The target is an antitoxin Xre/MbcA/ParS-like toxin-binding domain-containing protein from Xanthomonadales.

Target sequence: MNESGDSDDRARGGRTSVFHTARRRREQLLARGWPTAQDLAELLTGHGLTPDVAALRESGALLGAWSAADRAFVYPDCQFDREGHLLSAIRPLLTMLPAGGDPGGWRRVFWLYGPRDALDGQTPAHWLSRDPDRVLALAQLEFGVPAPRT

Starting minibinder: SKKEKKKKIKEIVYEIIDLFQDLLANADEKKLQYFYKLFKKAKEKGDLGALEVLSKEIKEYLKQ

Predicted complex (target, then binder):
Amino acid sequence: MNESGDSDDRARGGRTSVFHTARRRREQLLARGWPTAQDLAELLTGHGLTPDVAALRESGALLGAWSAADRAFVYPDCQFDREGHLLSAIRPLLTMLPAGGDPGGWRRVFWLYGPRDALDGQTPAHWLSRDPDRVLALAQLEFGVPAPRT
Amino acid sequence: SKKEKKKKIKEIVYEIIDLFQDLLANADEKKLQYFYKLFKKAKEKGDLGALEVLSKEIKEYLKQ
């Protein structure tokens, strides 16, 4: 189990490597081109909703991911169906996922986009629109908070 | 002046959110929660001075 990375030809601290890995992963996910607050405001108005995207994020109804490059939140598209409606599973899911230490949303985003053996090697984001109950059940098992019933 | 202070608070809040992305990568969970508690309190109060101090503390921690 000695995979310490002794092969690198520069004396690099593990902290520097962890910074680059996490930043690279964030950049990879952001490259997916998630909607901006403006994009969602237009969509929500088209569905007869109030276009206050920041309030939705702050109330736990919507997950935003902080883009350092844009100095703005963007909104992971796994939360929306093909017509652009916010999935009803989002609010109960966000109630279960730990929020502490995560003002930029990335702890929750990494949970959503991390493959899980319990999900046949797929991500929660993959299953969220396909089988939201499966995603909610996983969150319940991991965090021990009872899911709201119908 | 009040409008200017709100703008400064918004800017420092964004800076701190950005710093939290680096904190997550360095995660001493106890330290992460300590900084987050301070952030929520200062943000809720609109306390620009506390936010500026917090930003400096996080930056200093990340230099280690």

All structures and binding outcomes here are predictions from modeling, not measurements.

What does L32->R do in the binder's second helix? Predicted binding is weaker. The leucine rests against target G101, while the arginine loses that contact and sits near target R107, where like charges may repel. The change is dropped.

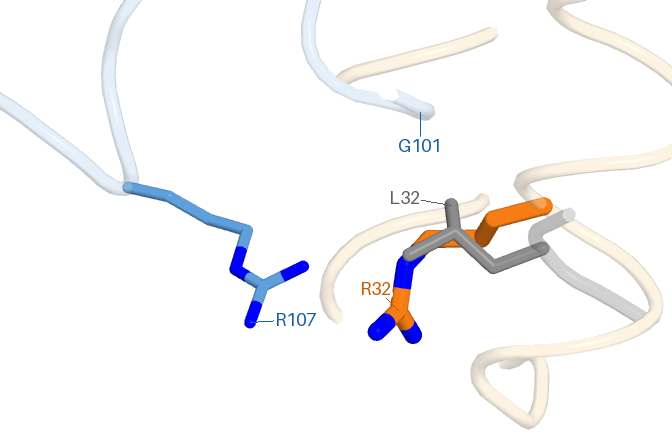
L32->R beside target G101 and R107, with the old side chain gray, the new one orange and target residues blue. Dashes in these pictures mark polar contacts in a single prediction; the text counts only contacts that most of the models share.

How does N26->S fare in the first helix? Predicted binding is improved, and this variant becomes the parent sequence. Asparagine and serine both lie against target F19, so the contacts do not explain the gain, though the smaller side chain may fit more easily.

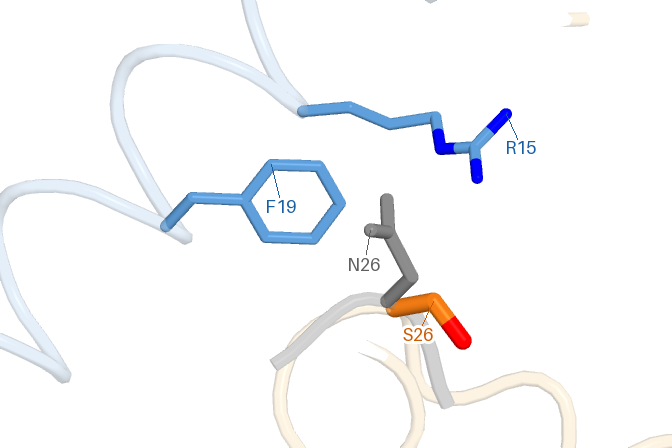
N26->S with target R15 and F19.

What follows from A25->V + Y36->D? The pair is predicted to be harmless but no help, so the parent sequence stands. Valine adds target V18 to alanine's contact with F19. Aspartate gives up tyrosine's packing on target G100 and P103 but hydrogen-bonds to the G101 backbone. Elsewhere, binder L24 gains target W106, while binder I17, Q33 and K43 each lose an interaction. Gains and losses may cancel.

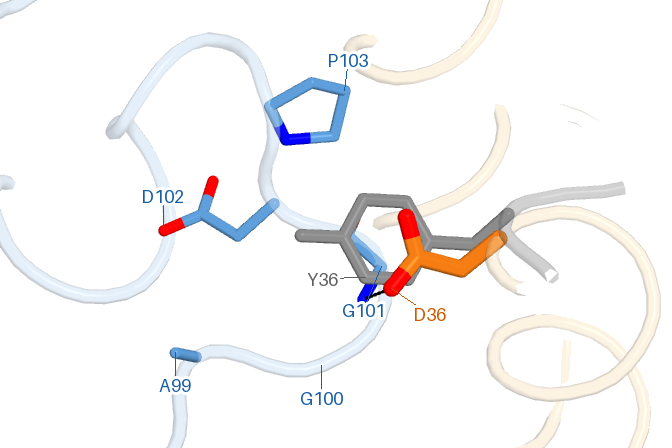
Y36->D beside the target loop from A99 to P103.

And S26->N + Q33->K? The predicted effect is negative, and neither is kept. The restored asparagine only grazes target R15 and F19. Lysine, in the second helix, loses glutamine's packing and backbone hydrogen bond with target G100. Undoing the earlier serine change could account for the decline without any cost from lysine.

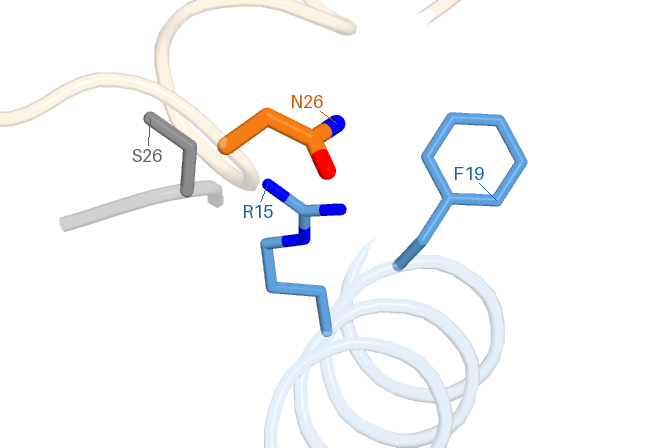
S26->N with target R15 and F19.

What about A25->V alone? Predicted binding is essentially unchanged, and alanine stays. Valine reaches target V18 and A22 as well as F19, while binder K43 loses its salt bridge to target E58. Since valine is neutral with or without Y36->D, that aspartate also appears to be tolerated.

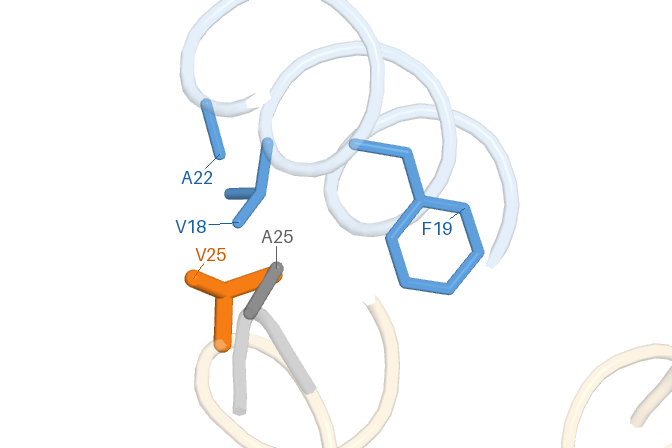
A25->V with target V18, F19 and A22.

Does I17->M, in the first helix, make a difference? It is predicted to be harmless, without displacing the parent sequence. Methionine covers the same nonpolar patch as isoleucine: target W66, F73 and P103. Binder D18 gains packing on target A68 and a salt bridge to R71, and binder Q21 bonds to the target W66 backbone, but the K43 salt bridge is lost.

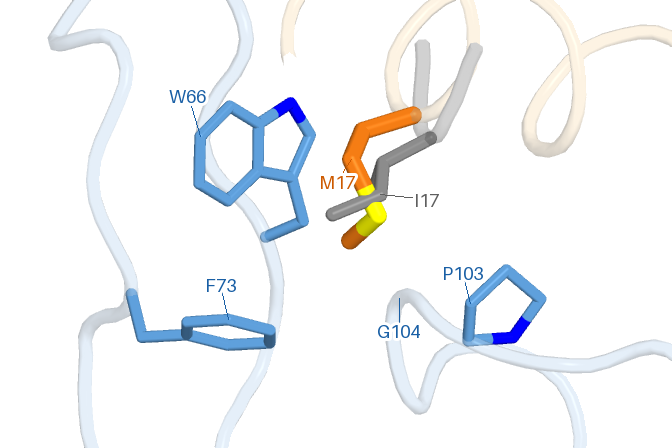
I17->M with target W66, F73, P103 and G104.

What happens with D18->L + F20->H? Predicted binding is much weaker, and both are discarded. In the parent sequence, D18 just brushes target W66 and A68, and F20 lies on target G101 and P103. The variant has no reliable modeled pose, so its contacts cannot be read. A more polar ring may suit the loop poorly, or the aspartate may be missed.

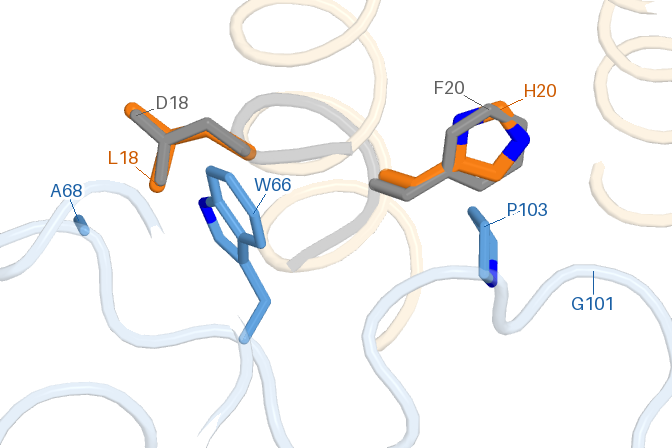
F20->H + D18->L with target W66, A68, G101 and P103.

Where does L24->K + A25->Y lead? It is predicted to destabilize the complex greatly and is not kept. Lysine trades leucine's packing on target R107 for a salt bridge to target D102. Tyrosine loses alanine's contact with target F19 and hardly reaches target R26. Binder Q21 also stops packing on target R26 and W106, suggesting a disturbed fit that the new charge pair cannot repay.

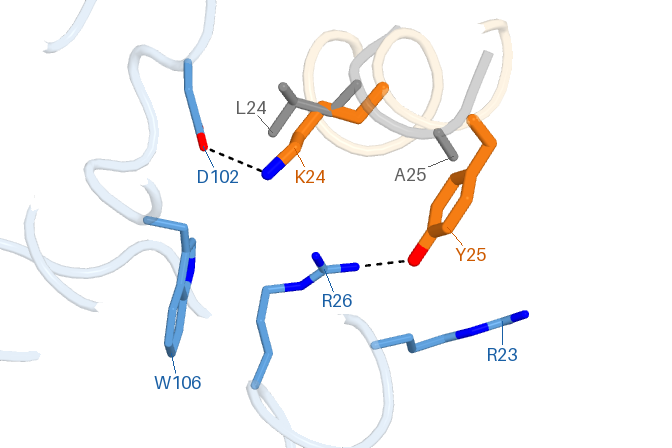
A25->Y + L24->K with target R23, R26, D102 and W106, the old binder overlaid on the new pose.

How about L24->F + Q33->K? The predicted effect is strongly negative, so the parent sequence remains. Phenylalanine lies against target R107 as leucine did, and lysine again lets go of target G100. The ring may be too bulky, or lysine may be unwelcome near the positive R107, but neither change is isolated.

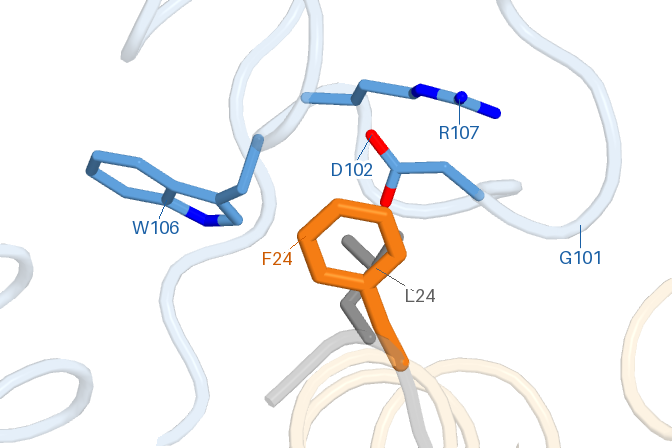
L24->F with target G101, D102, W106 and R107.

What comes of E15->D + I17->L? Predicted binding is stronger, making this the new parent sequence. Glutamate had no lasting target contact, whereas the shorter aspartate forms a salt bridge with target R71. Leucine keeps the contacts with target W66, F73 and P103. Binder D18 and Q21 gain the same interactions seen with I17->M, which brought no benefit there. The D15 bridge is therefore a plausible contributor, though leucine's shape could matter too.

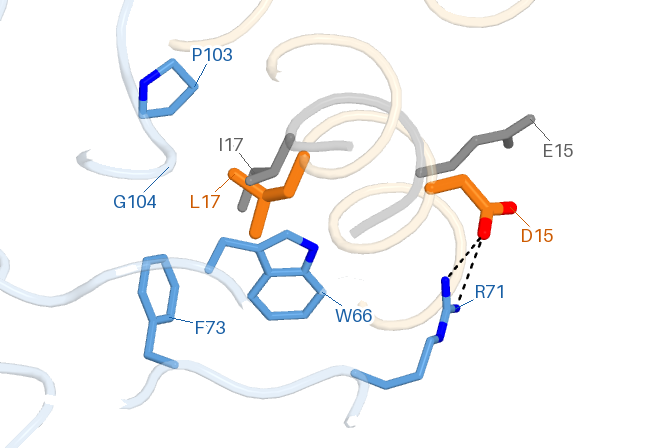
I17->L + E15->D with target W66, R71, F73, P103 and G104.

What is the effect of Y14->I + E29->L? Predicted binding is sharply reduced, and both are dropped. Isoleucine still touches target W66 and R71, as tyrosine did, but binder D15 and D18 lose their bridges to R71. In the second helix, leucine cannot replace glutamate's salt bridge with target R107. Losing charge pairs at both arginines is a likely cause.

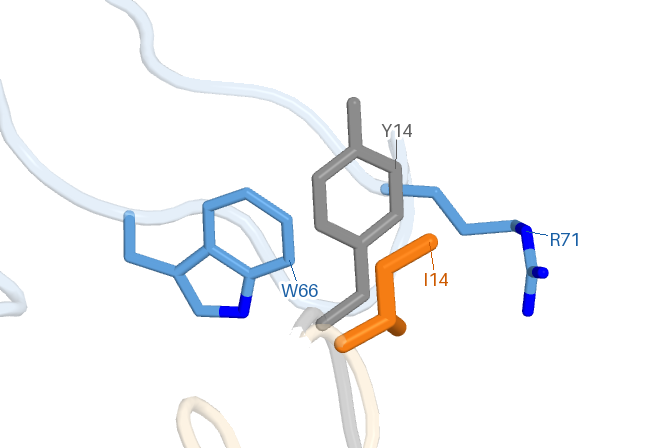
Y14->I with target W66 and R71.

How does S26->V + L32->R compare? Predicted binding is about the same, and the parent sequence is retained. Valine packs against target R15 and F19, where serine now only skims F19. Arginine again sits near target R107 but this time keeps its contact with G101. Binder D22 and L24 gain packing, while Q33 and K43 lose polar interactions. The extra packing may offset the cost arginine showed alone.

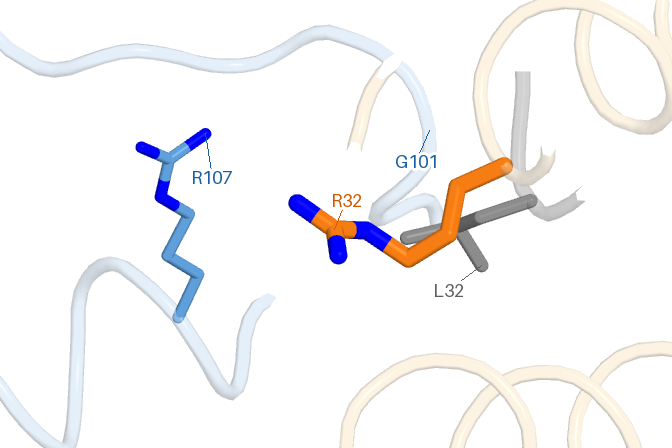
L32->R with target G101 and R107.

Does D22->E matter, in the first helix? Predicted binding is effectively unchanged, so aspartate stays. It makes only glancing contact with target F19 and R26, while the longer glutamate forms a salt bridge with that arginine. Such a bridge may gain little over leaving both charges in water.

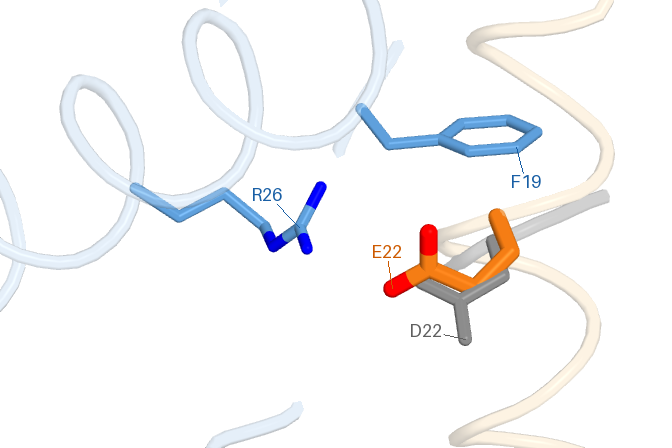
D22->E with target F19 and R26.

What results from L17->R + E29->A? The pair is predicted to be very harmful and is discarded. Arginine keeps leucine's contacts with target W66 and F73 but loses P103, and alanine removes the bridge to target R107. Binder Q33 also leaves target G100, although binder D22 and A25 gain some packing. Either a charge on the nonpolar patch or the missing bridge could be responsible.

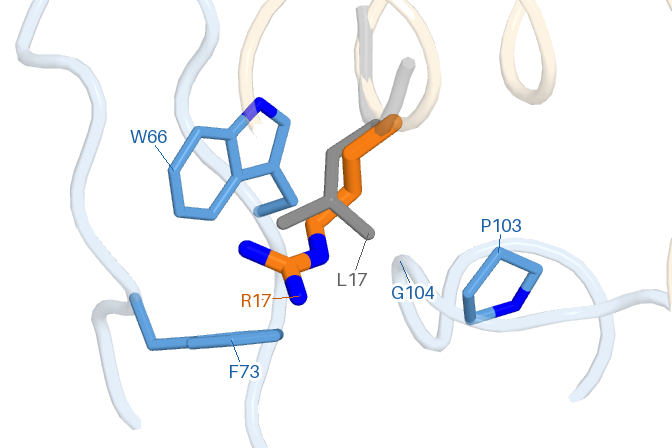
L17->R with target W66, F73, P103 and G104.

And K63->A, in the third helix? It is predicted to be harmless, with no gain to carry forward. Neither lysine nor alanine makes steady contact with the target, which probably explains the indifference.

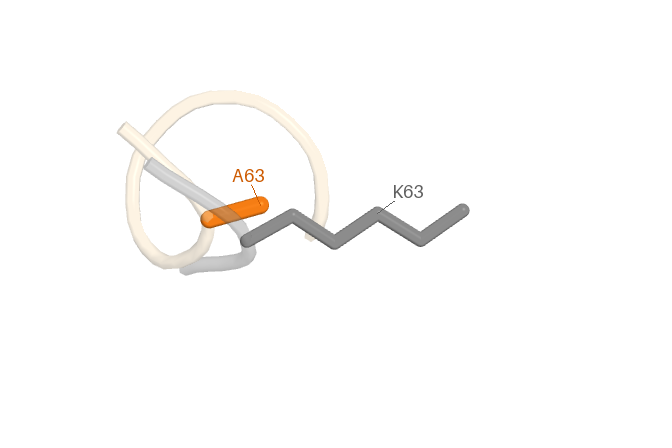
K63->A, with no target residue near enough to draw.

What does Q33->M do? The predicted effect is neutral, and glutamine stays. Methionine keeps the packing on target G100 but cannot make glutamine's hydrogen bond to its backbone. That bond thus seems dispensable, at least while the packing remains.

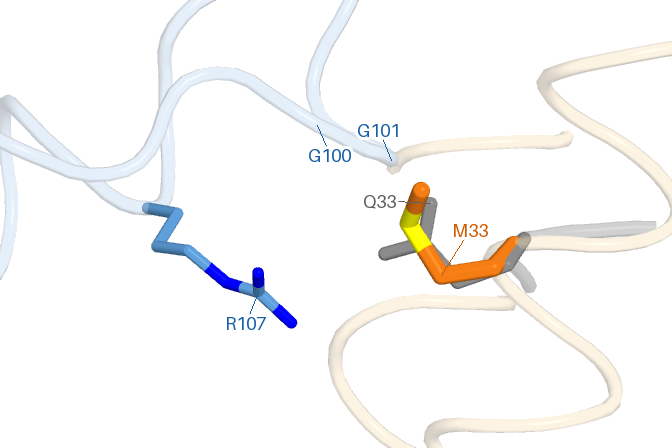
Q33->M with target G100, G101 and R107.

The best design carries N26->S + E15->D + I17->L. Its modeled interface is confident, and its predicted binding is much stronger than that of the starting binder.

Final sequence: SKKEKKKKIKEIVYDILDLFQDLLASADEKKLQYFYKLFKKAKEKGDLGALEVLSKEIKEYLKQ

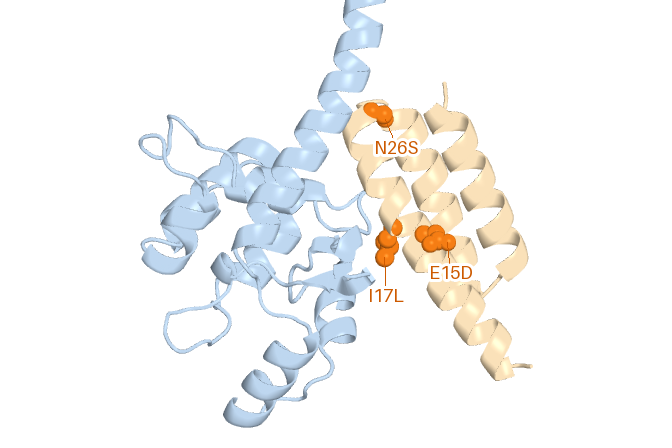
The final complex, with the target pale blue, the binder pale orange and the side chains that differ from the start as orange spheres.

The predictions favor a nonpolar center flanked by acidic side chains. Binder position 17 suits leucine, isoleucine or methionine against target W66, F73 and P103. Binder F20, L32, Y36 and F39 cover the target loop from G100 to P103, although position 36 tolerates aspartate. Binder Q21 and L24 meet target W106, and Y14 lies on target W66 and R71. Binder E11, D15 and D18 pair with target R71, and E29 with target R107. Near target F19, alanine or valine serves at binder position 25, and serine is preferred to asparagine at 26.

The predictions argue against arginine at binder position 32 on its own. They also counsel caution with positive charges at 17, 24 and 33, large rings at 24 and 25, and replacing Y14, D18, F20 or E29, though this evidence comes only from paired changes. Extra contacts at binder positions 22 and 25 bring no predicted gain by themselves.